# A nanobody against a phage protein of the N4 Gp49 family

Let's begin with a glutamate. It sits on a helix among aromatic and basic side chains, and our starting nanobody meets it with hydrogen bonds from both backbone and side chain. It belongs to our target, a protein of the N4 Gp49/phage Sf6 gene 66 family from an uncultured Caudovirales phage.

Here is the target, possibly one domain of the full protein: MQPKLSLEETTARVEANSNANRVSIPSIKARISNVVYRRPFNDTTLSLCVITMVNGFTFVGKSACADPANFDEEVGQRYAYEDAFKQIWSHEAYLIRETLSNQS

And here is the starting nanobody: DVQLVESGGGLVQAGGSLRLSCAASGFKLSLYMMYWGRQAPGKGREWVSGILASTIWTAYASSVKGRFTISRDNAKNTLYLQMNNLKPEDTALYYCVKDSEPGTYNVVIGKTSDYWGQGTQVTVSS

The predicted pose of the binder on its target:
């Protein structure tokens, strides 16, 4: 039976080993099926981005600026998208470590 | 018009260093996720390193981690890749890439390709 590593153990070993399976920006984008942007409240600077993956799982990202005078709709969308993208990256990195631990 | 012009490639001995530059025009570099890709002779394209616009968050392919550093200078609208301890397997055409963005509310991703520059050649001799 292959030992199953904890998240903390997997993280520490990744820093030491630098191994082959990897997350990349193109690999994540290839698994996105839908991206939707929303401003749920017209009187706030809150922007939301919902990313749906090909397997149906979803991620929500957000952005808001402190000064409403600095609000820019396109900036809000791009930052909310990146906020969701970081979440996807974290999940994909975990899955790769789980896969690698099952192969040893 | 979106343009990405890579430079700084060349011939270098193994163990050497190069810094690649990507001059961007037609958009503000500070607003887009950017990355470097490369293509070795006879092989497919490979992602090398990426950087977000909204925060200092960088990521690297395992083959280059610890040797390459991605950065940007928003004032010069320029993306960089510092490559140290170069190896023959790093020989490739290196591309600067702009992440594609939806242009409006409720836009569905999947119909727009990322924009790729023309590339700069890096050749590492043993």
């Amino acid at each position: 039976m292959q030992p199953k590593l904890s998240l903390e153990e997997t993280t520490a070993r990744v820093e030491a080993n630098s191994n082959a399976n990897r997350v990349s920006i193109p690999s994540i984008k290839a698994r996105i099926s839908n991206v939707v942007y929303r401003r749920p409240f017209n009187d706030t600077t809150l922007s939301l981005c919902v990313i749906t993956m090909v397997n149906g799982f979803t991620f929500v990202g957000k952005s808001a600026c402190a000064d409403p005078a600095n609000f820019d709709e396109e900036v809000g969308q791009r930052y909310a998208y990146e906020d969701a993208f970081k979440q996807i990256w974290s999940h994909e990195a975990y899955l790769i470590r789980e896969t690698l631990s099952n192969q040893s | 018009d979106v343009q990405l012009v890579e430079s700084g490639g060349g011939l270098v001995q193994a163990g050497g260093s190069l810094r690649l530059s990507c001059a961007a025009s037609g958009f503000k570099l500070s607003l887009y996720m950017m990355y470097w890709g490369r293509q070795a002779p006879g092989k497919g394209r490979e992602w090398v390193s990426g950087i977000l616009a909204s925060t200092i968050w960088t990521a690297y392919a395992s083959s280059v981690k610890g040797r390459f550093t991605i950065s940007r200078d928003n004032a010069k609208n320029t993306l960089y890749l510092q490559m140290n301890n170069l190896k023959p397997e790093d020989t490739a055409l290196y591309y600067c890439v702009k992440d594609s963005e939806p242009g409006t509310y409720n836009v569905v991703i999947g119909k727009t390709s990322d924009y790729w520059g023309q590339g700069t050649q890096v050749t590492v001799s043993s």

Every structure and every effect on binding here is computed, not measured. Numbering runs sequentially along each chain. Each candidate is built on the best design so far, which we'll call the parent sequence.

## The helical face around target E82

We start with Y32R+A53P. Against the parent sequence, this pair likely loses on binding by a wide margin. Binder Y32, in CDR1, hydrogen-bonds to target E74 and R78, while the backbone of A53, in CDR2, bonds to target E82. The candidate has no reliable pose, but arginine may repel R78, and proline has no backbone NH to donate.

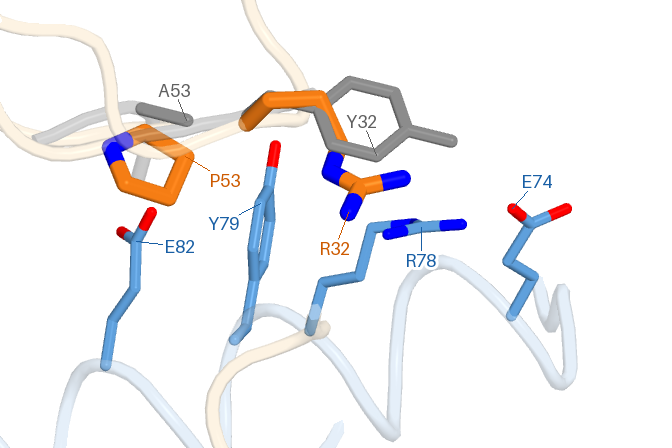
Y32R+A53P overlaid on the parent's pose near target E74, R78, Y79 and E82, with old side chains gray, new ones orange and target residues blue. Here and below, any dashes link polar atoms that lie close in one sampled model; the discussion ignores those that don't recur across predictions.

Adding G50I+W57M to CDR2 should weaken binding. Binder G50 only grazes target I25, and W57 rests against target K86 and W89. With no dependable pose, we can only suspect that isoleucine crowds the site or methionine covers less of it.

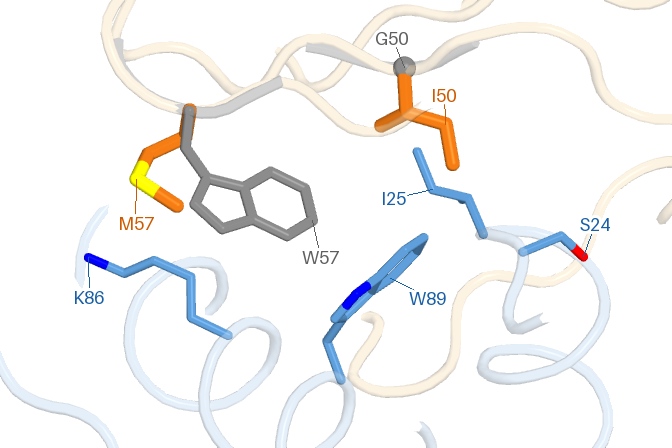
G50I+W57M overlaid on the parent's pose, with target S24, I25, K86 and W89.

Think of Y35H+S54T as a predicted downgrade. Binder Y35 lies against target I25 and P26, and S54 touches target Y79 and hydrogen-bonds to E82. The new pose is uncertain; perhaps histidine suits that nonpolar patch less well, or threonine's branch gets in the way.

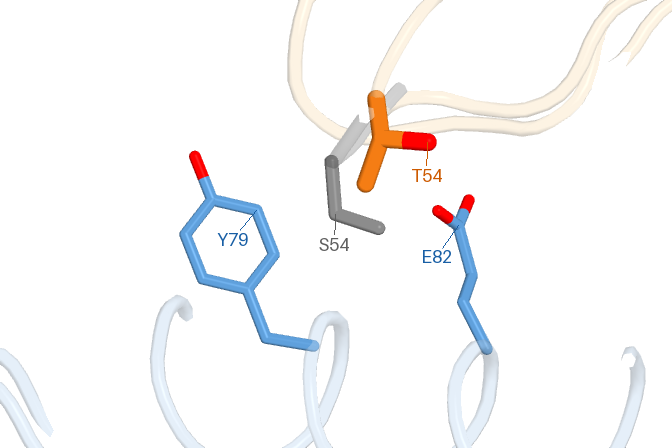
S54T beside target Y79 and E82.

## From target K29 across to the helix

Now take D99V+I109T, both in CDR3. Compared with the parent sequence, it likely wins on binding. Binder position 99 trades a salt bridge with target K29 for packing against that lysine, which keeps its salt bridge to binder D114. Position 109 loses a glancing touch on target S33 and V35.

The pose shifts too: binder P102 gains target Y81, and Y32 loses its bond to E74. Valine plausibly suits the lysine's hydrocarbon stem, though we can't separate the substitutions. Both go into the parent sequence.

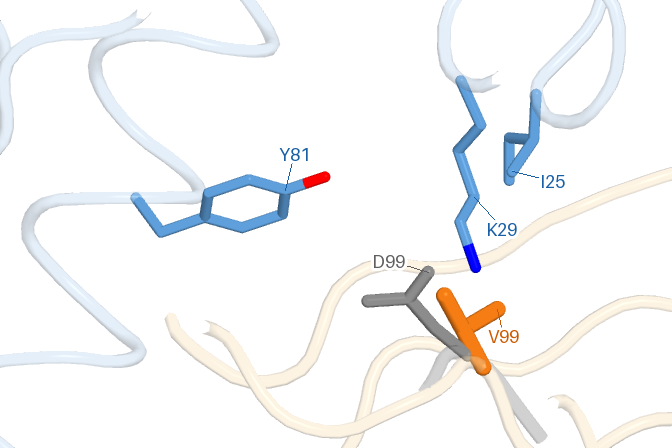
D99V among target I25, K29 and Y81.

With M33N+S54N, binding should be much weaker. Binder M33 lies on target I25 and F85, a hydrophobic spot that probably suits a short amide poorly. S54's side-chain bond to target E82 is also at stake, but no trustworthy pose emerges to show what happens.

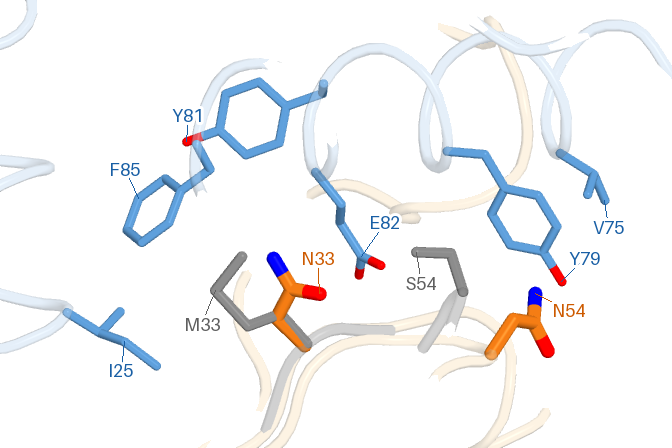
M33N+S54N overlaid on the parent's pose, with target I25, V75, Y79, Y81, E82 and F85.

Consider L52F+S54F a neutral change in predicted binding. Binder F52 adds target F85 to leucine's contacts with E82 and K86. F54 gives up serine's side-chain bond but keeps the backbone one, and spreads across target V75, R78, Y79 and E82.

As the pose moves, binder M33 and W47 lose target I25 and W57 loses K86, while M33 gains Y81 and V99 gains I25. Gains and losses may cancel, and the parent sequence stays.

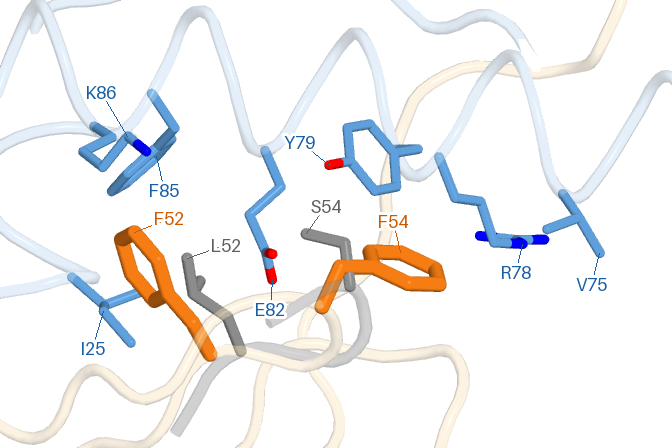
L52F+S54F with target I25, V75, R78, Y79, E82, F85 and K86.

Set against the parent sequence, Y32Q+D114T likely loses on binding. It removes the binder tyrosine that packs against and bonds to target R78, along with the aspartate paired with target K29. Either loss could matter, and the pose is too uncertain to tell.

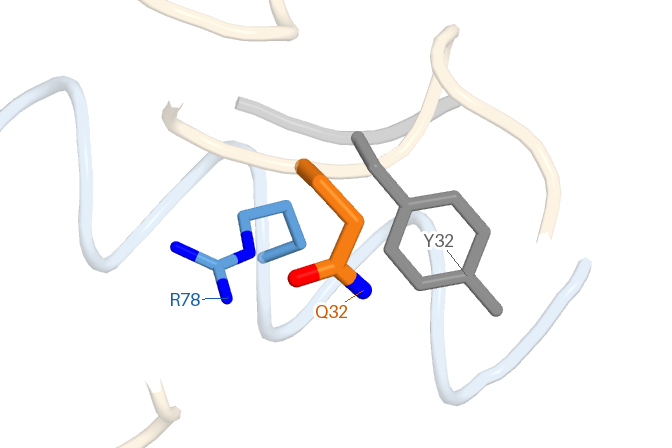
Y32Q beside target R78.

## CDR2 and the tip of CDR3

Adding L52I+Y105V should weaken binding sharply. Binder L52 sits against target E82 and K86, while Y105 only brushes target N34 and V35. Both replacements branch close to the backbone, which might disturb their loops, but we have no reliable pose to check.

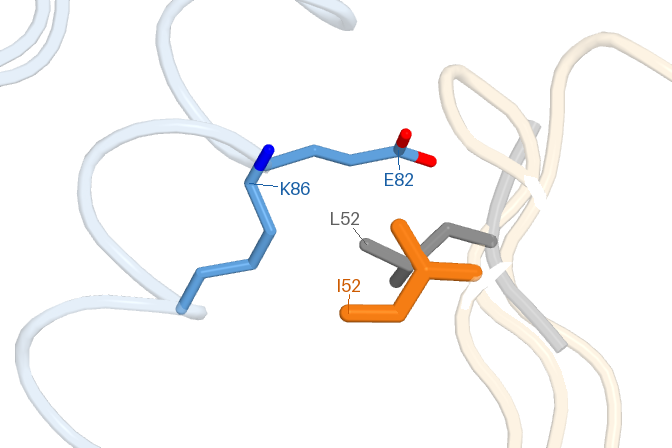
L52I beside target E82 and K86.

Think of L52Y+W57D as an expected step down in binding. Binder Y52 reaches target F85, as phenylalanine did. D57 forms a salt bridge with target K86, but tryptophan's packing on K86 and W89 is gone. Target I25 also loses binder W47 and gains V99. A charge pair may be poor compensation for a broad aromatic surface.

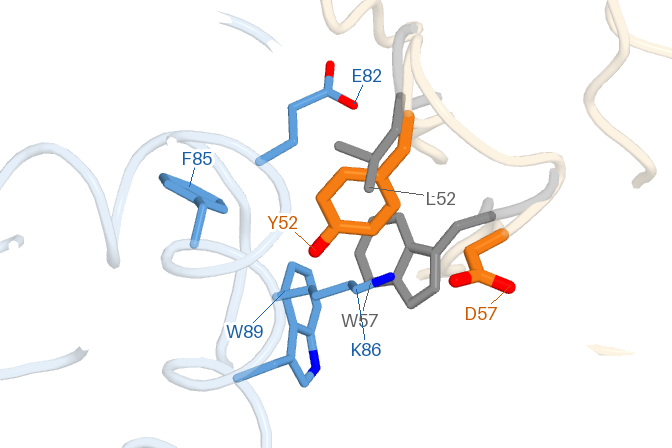
L52Y+W57D with target E82, F85, K86 and W89.

Next to the parent sequence, S54Q+Y105V is predicted to lose on binding. In a shifted pose, binder Q54 keeps target Y79 and the backbone bond to E82, but loses the side-chain bond without gaining new partners, which may be the cost. V105 merely skims target Y37, E73 and Q77.

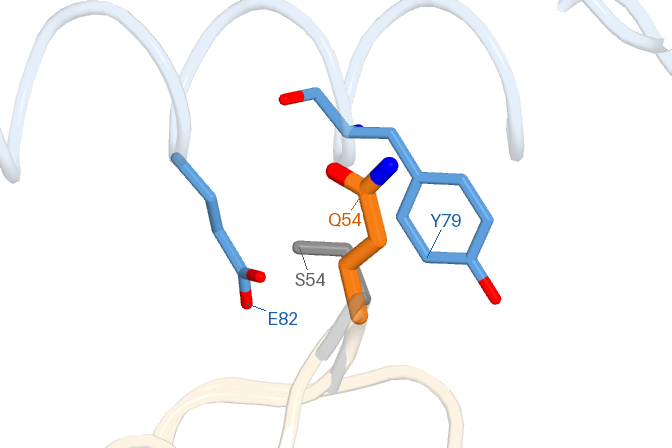
S54Q beside target Y79 and E82.

Introducing S54W+Y105L should make binding far weaker. Binder position 54 loses the hydroxyl that bonds to target E82, and position 105 loses a lightly touching ring. Tryptophan may be too large where phenylalanine fits, but without a credible pose that remains a guess.

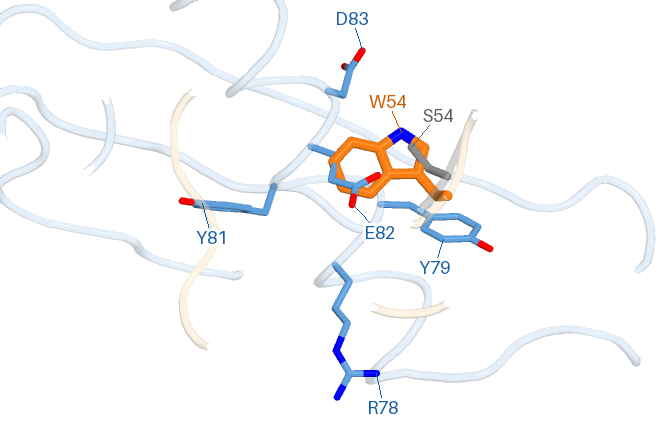
S54W overlaid on the parent's pose, with target R78, Y79, Y81, E82 and D83.

Regard Y105Q+V107Q as neutral for predicted binding. Binder Q105 still grazes target V35, and position 107 loses its faint touch on target I32 and S33. These side chains seem to contribute little in this parent sequence, which we keep.

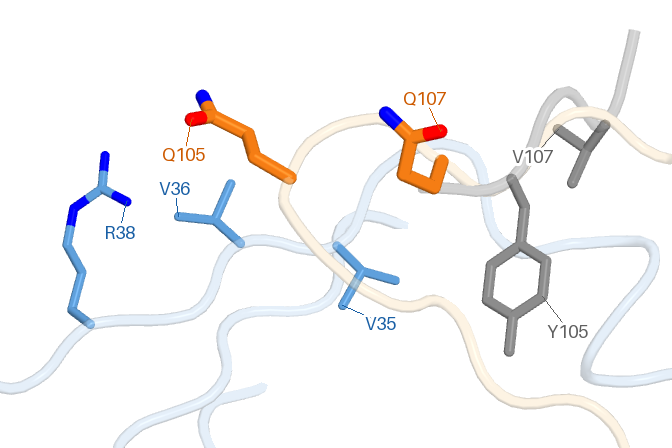
Y105Q+V107Q with the parent binder overlaid on the new pose, near target V35, V36 and R38.

Against the parent sequence, S54F+T55S likely wins on binding. Binder F54 again covers target V75, R78, Y79 and E82 and keeps the backbone bond, while S55 only brushes E82 and K86. This time leucine stays at 52, and the contacts elsewhere hold. The ring's wider packing is a plausible cause, though S55 may contribute. We carry both forward.

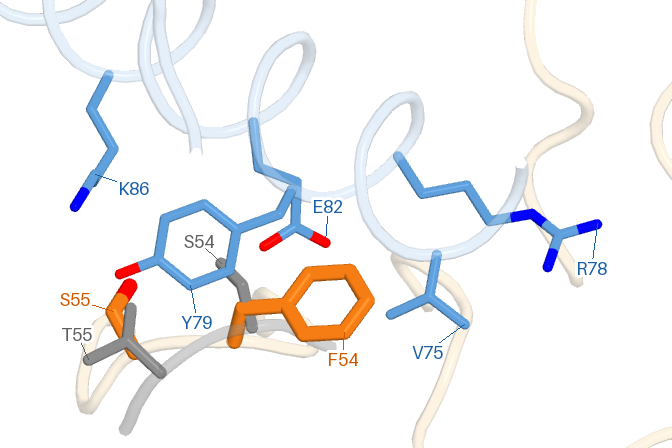
S54F+T55S with target V75, R78, Y79, E82 and K86.

## The hydrophobic patches and the strand edge

Adding M33N+N106I should weaken binding greatly. Binder N106 makes only slight contact with target N34 and V36, whereas M33 covers target I25 and F85. No reliable pose results. Both candidates containing M33N fare badly, which casts suspicion on it without isolating it.

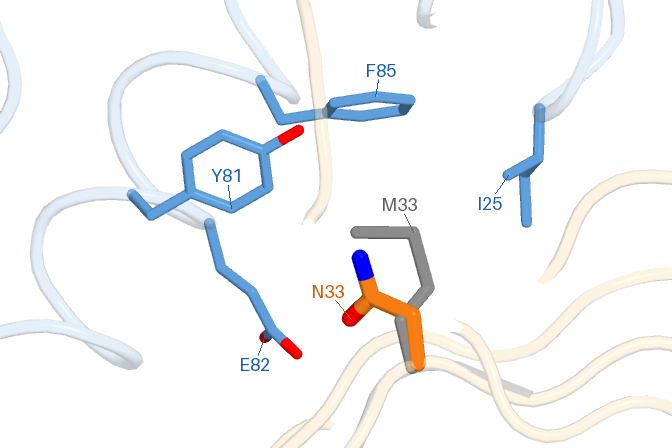
M33N overlaid on the parent's pose, with target I25, Y81, E82 and F85.

Think of W57D+Y105D as a predicted downgrade. Binder D57 now hardly reaches target K86, and the packing on W89 is lost again. Y105, which in this parent sequence hydrogen-bonds to target E73, becomes an aspartate that just skims V36 and Y37. Binder F54 also loses target V75. The new charges appear to recover little of what the rings provided.

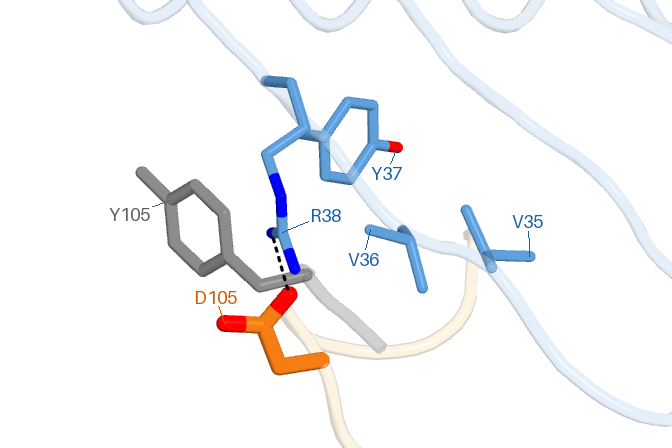
Y105D with the parent binder overlaid on the new pose, near target V35, V36, Y37 and R38.

Compared with the parent sequence, E101V+V108N likely wins on binding. Binder position 101 gives up its salt bridge with target R78 but still packs there, and adds target Y81. Position 108 has no steady contact before or after.

Nearby, binder T104 now packs against target V36 and bonds to the backbone of Y37, and Y105 forms a backbone-to-backbone hydrogen bond with target V35. CDR3 seems to settle along the strand, though either substitution could be responsible. Both are kept.

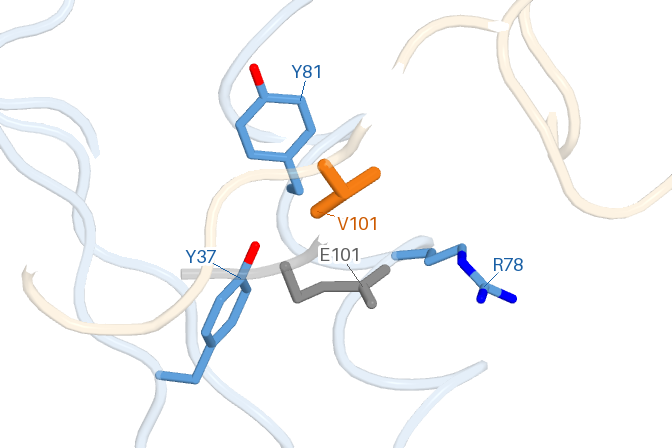
E101V among target Y37, R78 and Y81.

## The whole interface

The best design overall carries S54F+T55S+D99V+E101V+V108N+I109T. Its predicted binding is far better than the starting nanobody's, and its modelled interface is moderately confident.

Its sequence is: DVQLVESGGGLVQAGGSLRLSCAASGFKLSLYMMYWGRQAPGKGREWVSGILAFSIWTAYASSVKGRFTISRDNAKNTLYLQMNNLKPEDTALYYCVKVSVPGTYNVNTGKTSDYWGQGTQVTVSS

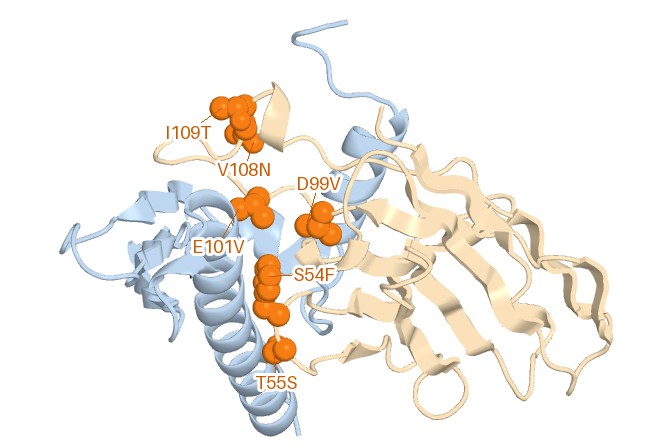
The final complex, with the target pale blue, the binder pale orange and side chains that differ from the start as orange spheres.

So what does this target want? The predictions favor broad nonpolar coverage of its helices: binder M33 on target I25 and F85, Y35 and framework W47 around I25 and P26, L52 against E82 and K86, and W57 and A59 at W89. At binder 54 they favor phenylalanine, with the backbones of 53 and 54 bonding to target E82.

They also favor valines at binder 99 and 101, packing against target K29 and R78, while D114 keeps a salt bridge to K29 and Y32 a hydrogen bond to R78. CDR3 adds backbone hydrogen bonds along the target strand at V35 and Y37.

Because substitutions come in pairs, the warnings are tentative. The predictions argue against asparagine at binder 33, aspartate at 57, proline at 53, tryptophan at 54 and replacing Y32. On this surface, a charged target residue is not always best met with the opposite charge.